A binder at this site on GTP cyclohydrolase 1 from Stylonychia lemnae faces a mixed chemical problem: a strand edge offering backbone hydrogen bonds, an adjoining hydrophobic patch, and a polar serine in a neighbouring helix. All structures and outcomes here are computed by prediction, and none is measured.

Target sequence: MEMQTLIPVNNQIDQRGDQLEQLVRQMLIDQGIQTPINPMNALNNVEKTAKITKLVSQIMETLGLDLNDESLRDTPKRVAKMYVNELFEGLSSESFPNCTTFDIKERSNVTQTNIPFTSMCEHHLMPFYGVAHISYRSNGRVIGLSKLNRVVNYFARRPQVQERLTKQIHRALQLVLQSEDVRVIIEAEHFCIQARGVQQKGSRTQTEEVSGQYSNTNHIHKL

Starting binder: ETIVYIERPNAEDAFSKAFTVGRQLADEFPDDDDDDDDYYYKYDDDDGYFKFKYGDITIRAKGNIIRVRITEGENRSPDIYDAIFEFLQKRLS

Computed backbone of the complex, before any changes:
Amino acid sequence: MEMQTLIPVNNQIDQRGDQLEQLVRQMLIDQGIQTPINPMNALNNVEKTAKITKLVSQIMETLGLDLNDESLRDTPKRVAKMYVNELFEGLSSESFPNCTTFDIKERSNVTQTNIPFTSMCEHHLMPFYGVAHISYRSNGRVIGLSKLNRVVNYFARRPQVQERLTKQIHRALQLVLQSEDVRVIIEAEHFCIQARGVQQKGSRTQTEEVSGQYSNTNHIHKL
Amino acid sequence: ETIVYIERPNAEDAFSKAFTVGRQLADEFPDDDDDDDDYYYKYDDDDGYFKFKYGDITIRAKGNIIRVRITEGENRSPDIYDAIFEFLQKRLS
């Protein structure tokens, strides 16, 4: 490990976070697994919210709803705010979490289970939700427990395909932790499958990405 | 739940580290609403492992391997668990 990859952070300016986001984004682009974001997007969140409010109003009016009704009047604005500031927050690079890590001298194996998330299926913009289970072997660098949750949700708060979500988290963590030994498992229920077809309650879709030591099929959970 | 496995040079070192750091953990992160020590520990000579338990944290040494288990409670701040996790990682590694 080169010590220069741990360039000291200027305490007055946290530029390491911005540089990390750019490195992660470029790596995902290079591997063909980045979310298909239009790089020419110039709208800020205020502009997005105003425009989406109008579009949702038009959807509801087209569906025949009376937006003068007290219950429906503010629905377009609430939906727009929810989309921009919550469900699709991860489309904004400004929401990339501060992945401040800490250094340790010896390597450790860390497993964090049941990290909750909600995401949106990009095919119909309907939710899927569940948990992430993440294991890694540290390579001199460890991420805080709450920060790992934030990394998961940064990528989950996007229109997604579950397989791509799993890959994005896995590859991002390899870069953030500077470790090749990472495993990401996503277990989720998809609203569109349960709501639109024959109701198959309890159905879960599992996806997994592994690298390094976790690629060994003979690996035993316990030490 | 978070589980950490840390390899030490030998069993004596793992035992000593687990005991020492366990006591430091209790000193650095006291229980806010308790007037007694909330930790306990035991060593099983027959099974060859040591266990230190403090609240939601368990530190076990068996052979040269230390295992830490953190089960986050509902009413504690995530920031507190982040601090505990960093504290343990830096001192046990």

The 93-residue minibinder pairs its first strand with target Asn109, Thr111 and Thr113. Its second helix lies across target Phe102, Val142 and Leu145 and reaches Ser146.

## Mutant 1: R8E+E72L+K90Q

Binder loop residues Arg8 and Glu72 graze target Glu106 and Leu145, respectively, while Lys90 in the second helix rests against Phe102. Against the starting design, the prediction is far worse. No reliable binding arrangement emerges, and the three substitutions cannot be judged separately.

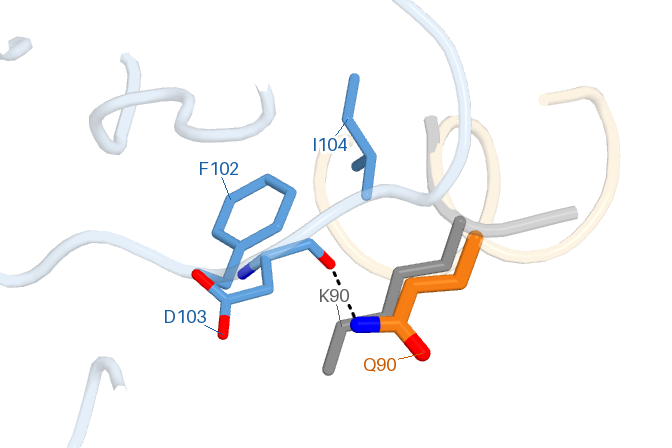
K90Q near target Phe102, Asp103 and Ile104, with the old side chain gray, the new one orange and target residues blue. These views use one predicted model apiece and draw its polar contacts as dashes; the text goes by what most predictions agree on, which may be fewer bonds.

## Mutant 2: E72F+D82L

Binder Glu72 only brushes target Leu145, but Asp82 in the second helix hydrogen-bonds to Ser146 and to the backbone of Leu145 and Ser146. This variant is predicted to lose much of its affinity. Its placement is uncertain, plausibly because leucine cannot make those bonds, although E72F may contribute.

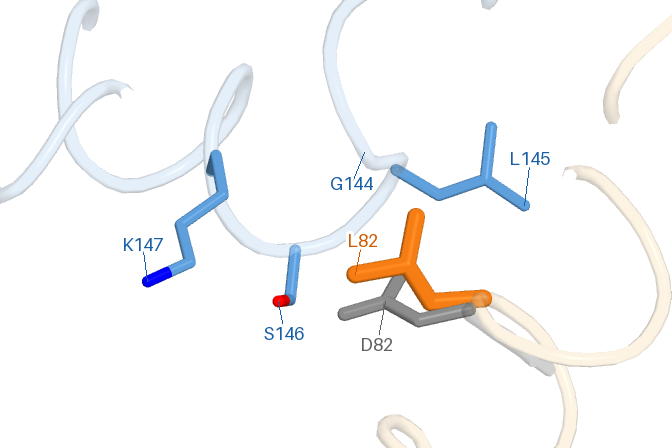
D82L laid onto the earlier design's pose, beside target Gly144, Leu145, Ser146 and Lys147.

## Mutant 3: E1M+Y5E+S93V

Binder Glu1 and Tyr5 pair through their backbones with target Thr113 and Asn109. Tyr5 also touches target Leu223, and binder loop residue Ser93 meets Glu106. If tested, this mutant should come out far behind the starting design. It has no dependable docking to show which substitution is responsible.

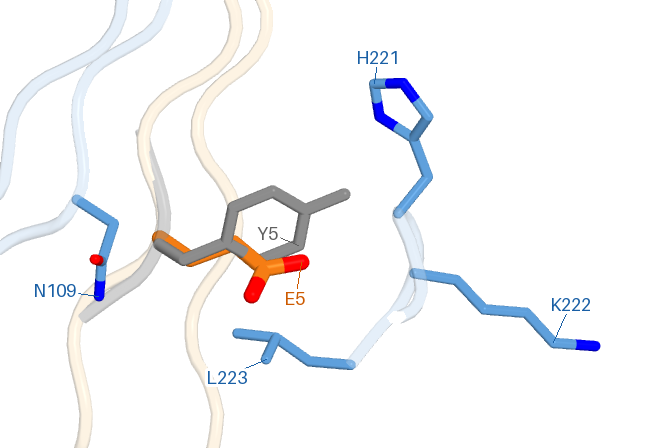
Y5E laid onto the earlier design's pose, near target Asn109 and Leu223.

## Mutant 4: Y5E

Binder Tyr5, which pairs with target Asn109 and leans on Leu223, now changes alone. The computed result is better than the start, and Y5E is carried forward. Glu5 keeps the backbone bond and gives up Leu223, while binder Gln89 gains contact with target Ile104. Glutamate may suit a partly exposed strand position, though the contacts do not clearly explain the gain. The previous loss now points to E1M, S93V or the combination.

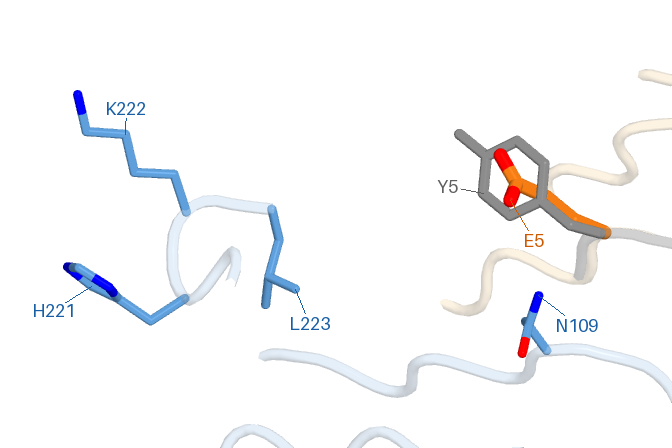
Y5E beside target Asn109, His221, Lys222 and Leu223.

## Mutant 5: I3V+E5Q+D82N

Binder Ile3 and Glu5 pair with target Thr111 and Asn109, and Asp82 bonds to Leu145 and Ser146. Modelled affinity falls sharply from the best design so far, and the binder finds no settled position. Asparagine swaps one acceptor oxygen for a donor group and loses the charge, which could weaken the Ser146 site, but the strand substitutions may also matter.

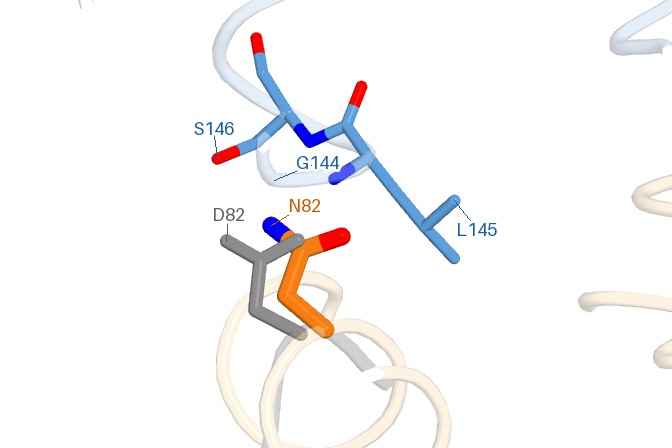
D82N laid onto the earlier design's pose, beside target Gly144, Leu145 and Ser146.

## Mutant 6: I3W

Ile3, in the binder's first strand, shares a backbone hydrogen bond with target Thr111. I3W is expected to finish far behind the best design so far. The complex becomes uncertain. Branched isoleucine favors strand geometry, and the bulky indole may disturb that geometry or crowd its neighbours.

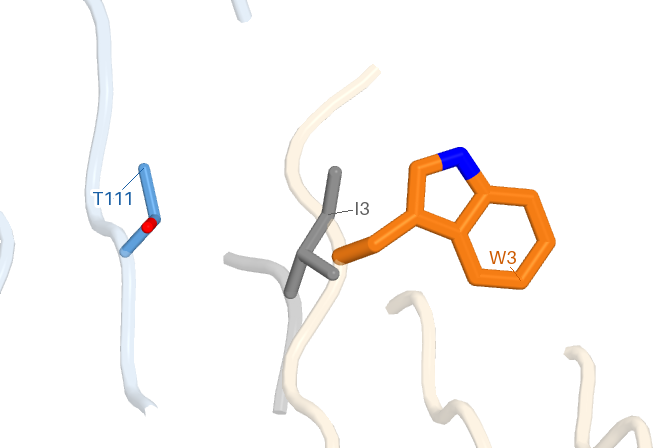
I3W laid onto the earlier design's pose, opposite target Thr111.

## Mutant 7: E1H

Glu1 begins the binder's first strand and bonds through its backbone to target Thr113. Relative to the best design so far, the prediction for E1H is far worse. No trustworthy placement remains. Since the original bonds use the binder's backbone, they do not explain the cost of histidine.

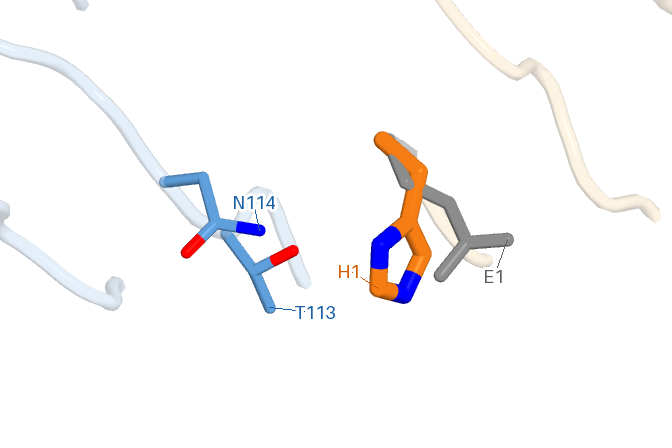
E1H near target Thr113 and Asn114.

## Mutant 8: D82L

Binder Asp82, the hydrogen-bond partner of target Leu145 and Ser146, is the only residue replaced. The D82L variant suffers a large predicted loss of affinity and no longer docks convincingly. This substitution is thus damaging by itself, probably because a hydrocarbon side chain leaves the target's polar groups without a partner.

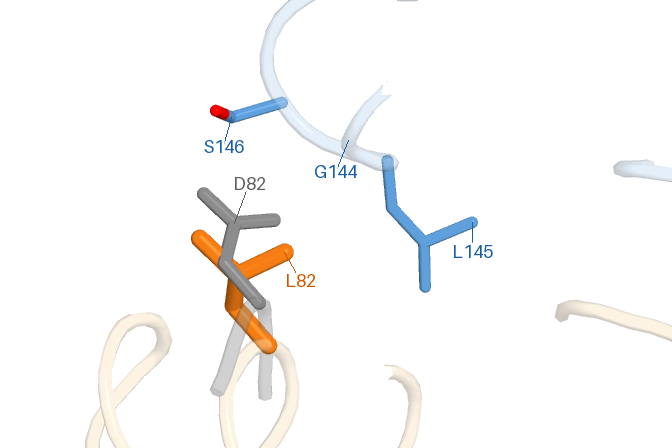
D82L beside target Gly144, Leu145 and Ser146.

## Mutant 9: D82Y+S93R

Binder Asp82 bonds to target Leu145 and Ser146, and the terminal Ser93 touches Glu106. If tested, the pair should trail the best design so far by a wide margin. The binding mode is unresolved. Tyrosine can hydrogen-bond but is probably too long to stand in for aspartate, and the effect of Arg93 is not isolated.

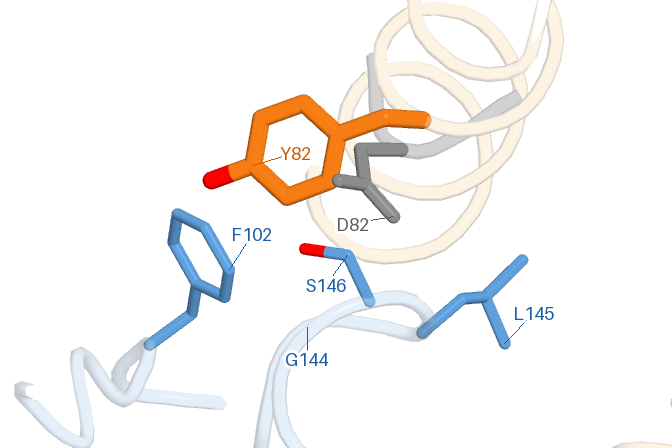
D82Y among target Phe102, Gly144, Leu145 and Ser146.

## Mutant 10: I6H+F85Y

Binder Ile6 in the first strand skims target Ser108, while Phe85 in the second helix nestles among Phe102, Val110, Val142, Gly144 and Leu145. Compared with the best design so far, the computed outcome is far worse, with no clear bound position. Burying a hydroxyl in this largely nonpolar patch may be costly, though His6 could also disturb the strand.

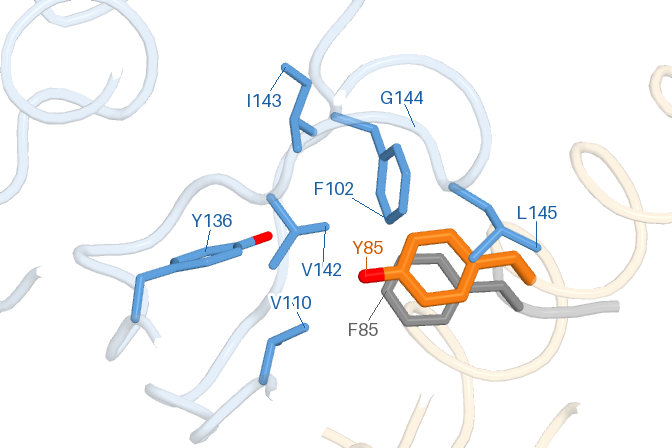
F85Y with target residues including Phe102, Val110, Val142 and Leu145.

## Mutant 11: R23K+Y40K+Q89M

Binder Arg23 in the first helix and Tyr40 in the second strand have no lasting target contact. Gln89 in the second helix touches target Phe102, Ile104 and Val142 and hydrogen-bonds to Ser108. The variant gains predicted affinity, and all three substitutions are kept.

Met89 lies against Ile104 and Val142 without the hydrogen bond. Binder Ser93 picks up target Ile104, and Phe85 loses Val110. A flexible, nonpolar methionine plausibly suits this patch better than an amide, but the lysines could help indirectly.

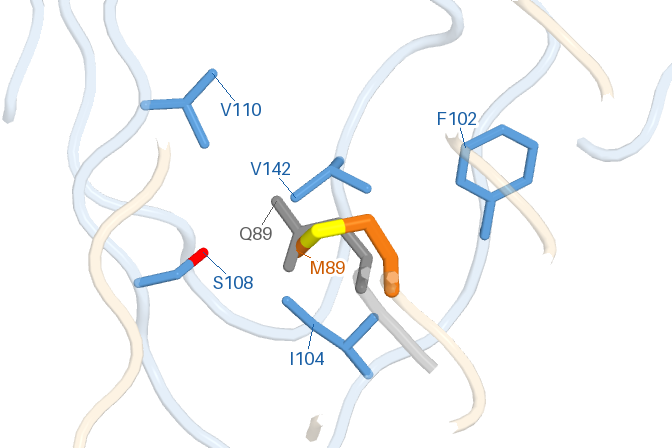
Q89M with target Phe102, Ile104, Ser108, Val110 and Val142.

## Mutant 12: K51D+I65V+D82V

Binder Lys51 and Ile65, in the third and fifth strands, do not consistently meet the target, whereas Asp82 still bonds to Leu145 and Ser146. This mutant is expected to fall far behind the best design so far. Val82 only grazes those two residues, and the other new side chains remain unengaged. The lost hydrogen bonds are the likeliest cause, in line with D82L.

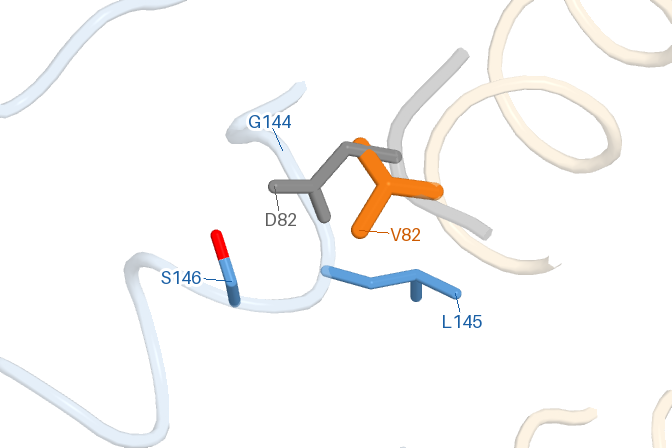
D82V beside target Gly144, Leu145 and Ser146.

## Mutant 13: E1M+R8Y

Binder Glu1 pairs with target Thr113, and Arg8, just past the first strand, brushes Glu106. Set against the best design so far, the prediction is better, and both substitutions are carried forward.

Met1 retains the backbone bond, and Tyr8 settles against Glu106. Binder Ile6 now contacts target Glu106 and Ser108, and Glu7 adds a backbone bond with Arg107, although Asp82 loses its bond to the Leu145 backbone. The longer strand pairing may explain the gain, but neither substitution can be credited alone. Position 1 evidently need not be acidic in this setting.

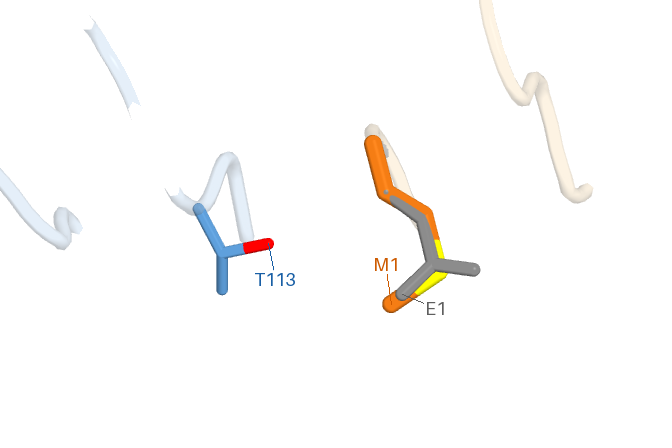
E1M opposite target Thr113.

## Mutant 14: E5Y+F85Q

Binder Glu5 pairs with target Asn109, and Phe85 covers Phe102, Val142, Gly144 and Leu145. The variant is modelled to lose a great deal of affinity and cannot be placed reliably. Glutamine probably covers the hydrophobic patch poorly, and E5Y also undoes an earlier gain.

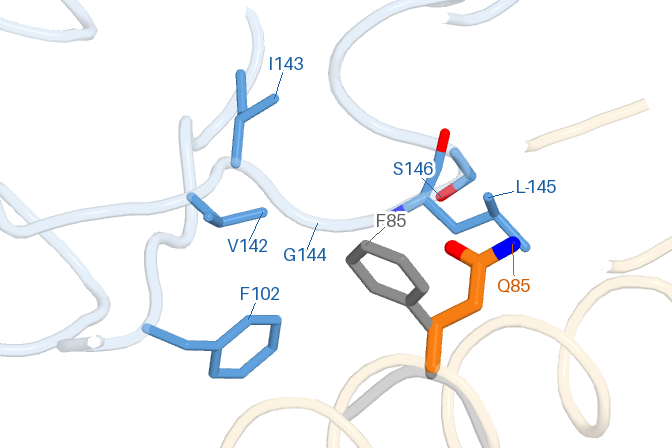
F85Q laid onto the earlier design's pose, near target Phe102, Val142, Gly144 and Leu145.

## Mutant 15: F50L+T71N

Binder Phe50 in the third strand and Thr71 in a loop make no persistent target contact. If tested, this mutant should come out about level with the best design so far, and it is not adopted. Neither new residue engages the target. Binder Ile6 gains target Ile104 as Met89 loses it, and Ser93 drops a bond to the Asp103 backbone, shifts that may roughly cancel.

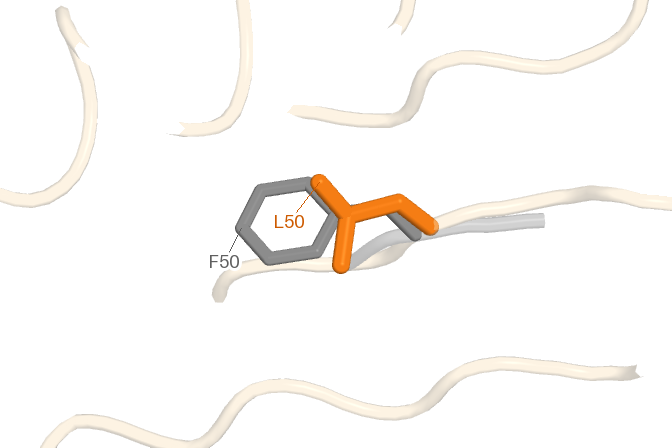
F50L, with no target residue close enough to be drawn.

## Mutant 16: F50L

Binder Phe50, outside the interface, is replaced alone. The computed result is roughly equivalent to the best design so far, so phenylalanine stays. Leu50 also lacks a target partner, which probably explains the tolerance. Binder Thr2 loses contact with target Gln112, and Ser93 its bond to Asp103, at little apparent cost.

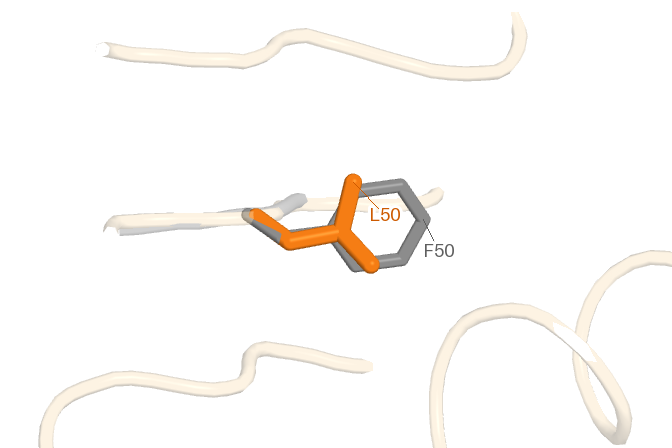
F50L as a single substitution, with no target residue near enough to show.

## The resulting design

The best design overall is mutant 13, which carries E1M+Y5E+R8Y+R23K+Y40K+Q89M. It is predicted to be far better than the start, and its interface is modelled with confidence.

Final sequence: MTIVEIEYPNAEDAFSKAFTVGKQLADEFPDDDDDDDDYKYKYDDDDGYFKFKYGDITIRAKGNIIRVRITEGENRSPDIYDAIFEFLMKRLS

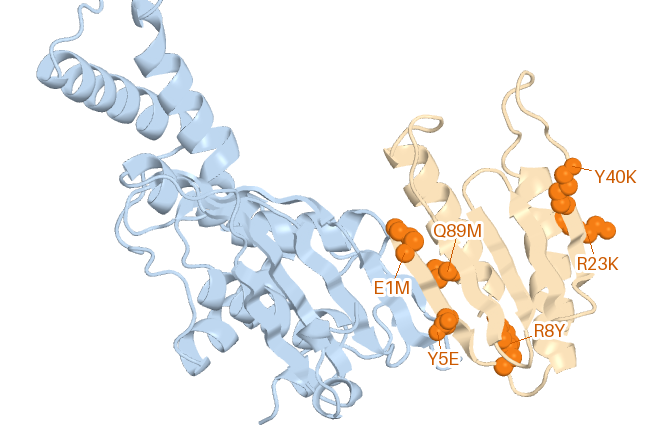
The whole final complex, with the target pale blue, the binder pale orange and side chains that differ from the start as orange spheres.

## What this target wants

The predictions favor a long strand pairing, with binder positions 1, 3, 5 and 7 bonded to the backbone of target Thr113, Thr111, Asn109 and Arg107. They support methionine or glutamate at 1, isoleucine at 3, and glutamate over tyrosine at 5. In the final model, binder Glu7 also forms a salt bridge with target Arg137, and Ile6 and Tyr8 lie against Glu106.

On the binder's helix, they favor nonpolar cover: Phe85 over target Phe102, Val142 and Leu145, and Met89, which ends up against Phe102 and Ile104. Both preferences come from combined substitutions. Position 82 appears to need aspartate's short carboxylate at target Ser146, since every mutant replacing it fares far worse.

The clearest things to avoid in the binder are leucine at 82, tryptophan at 3 and histidine at 1, each predicted to be damaging alone. Other replacements at 82 and polar groups at 85 also look unfavorable, on less direct evidence.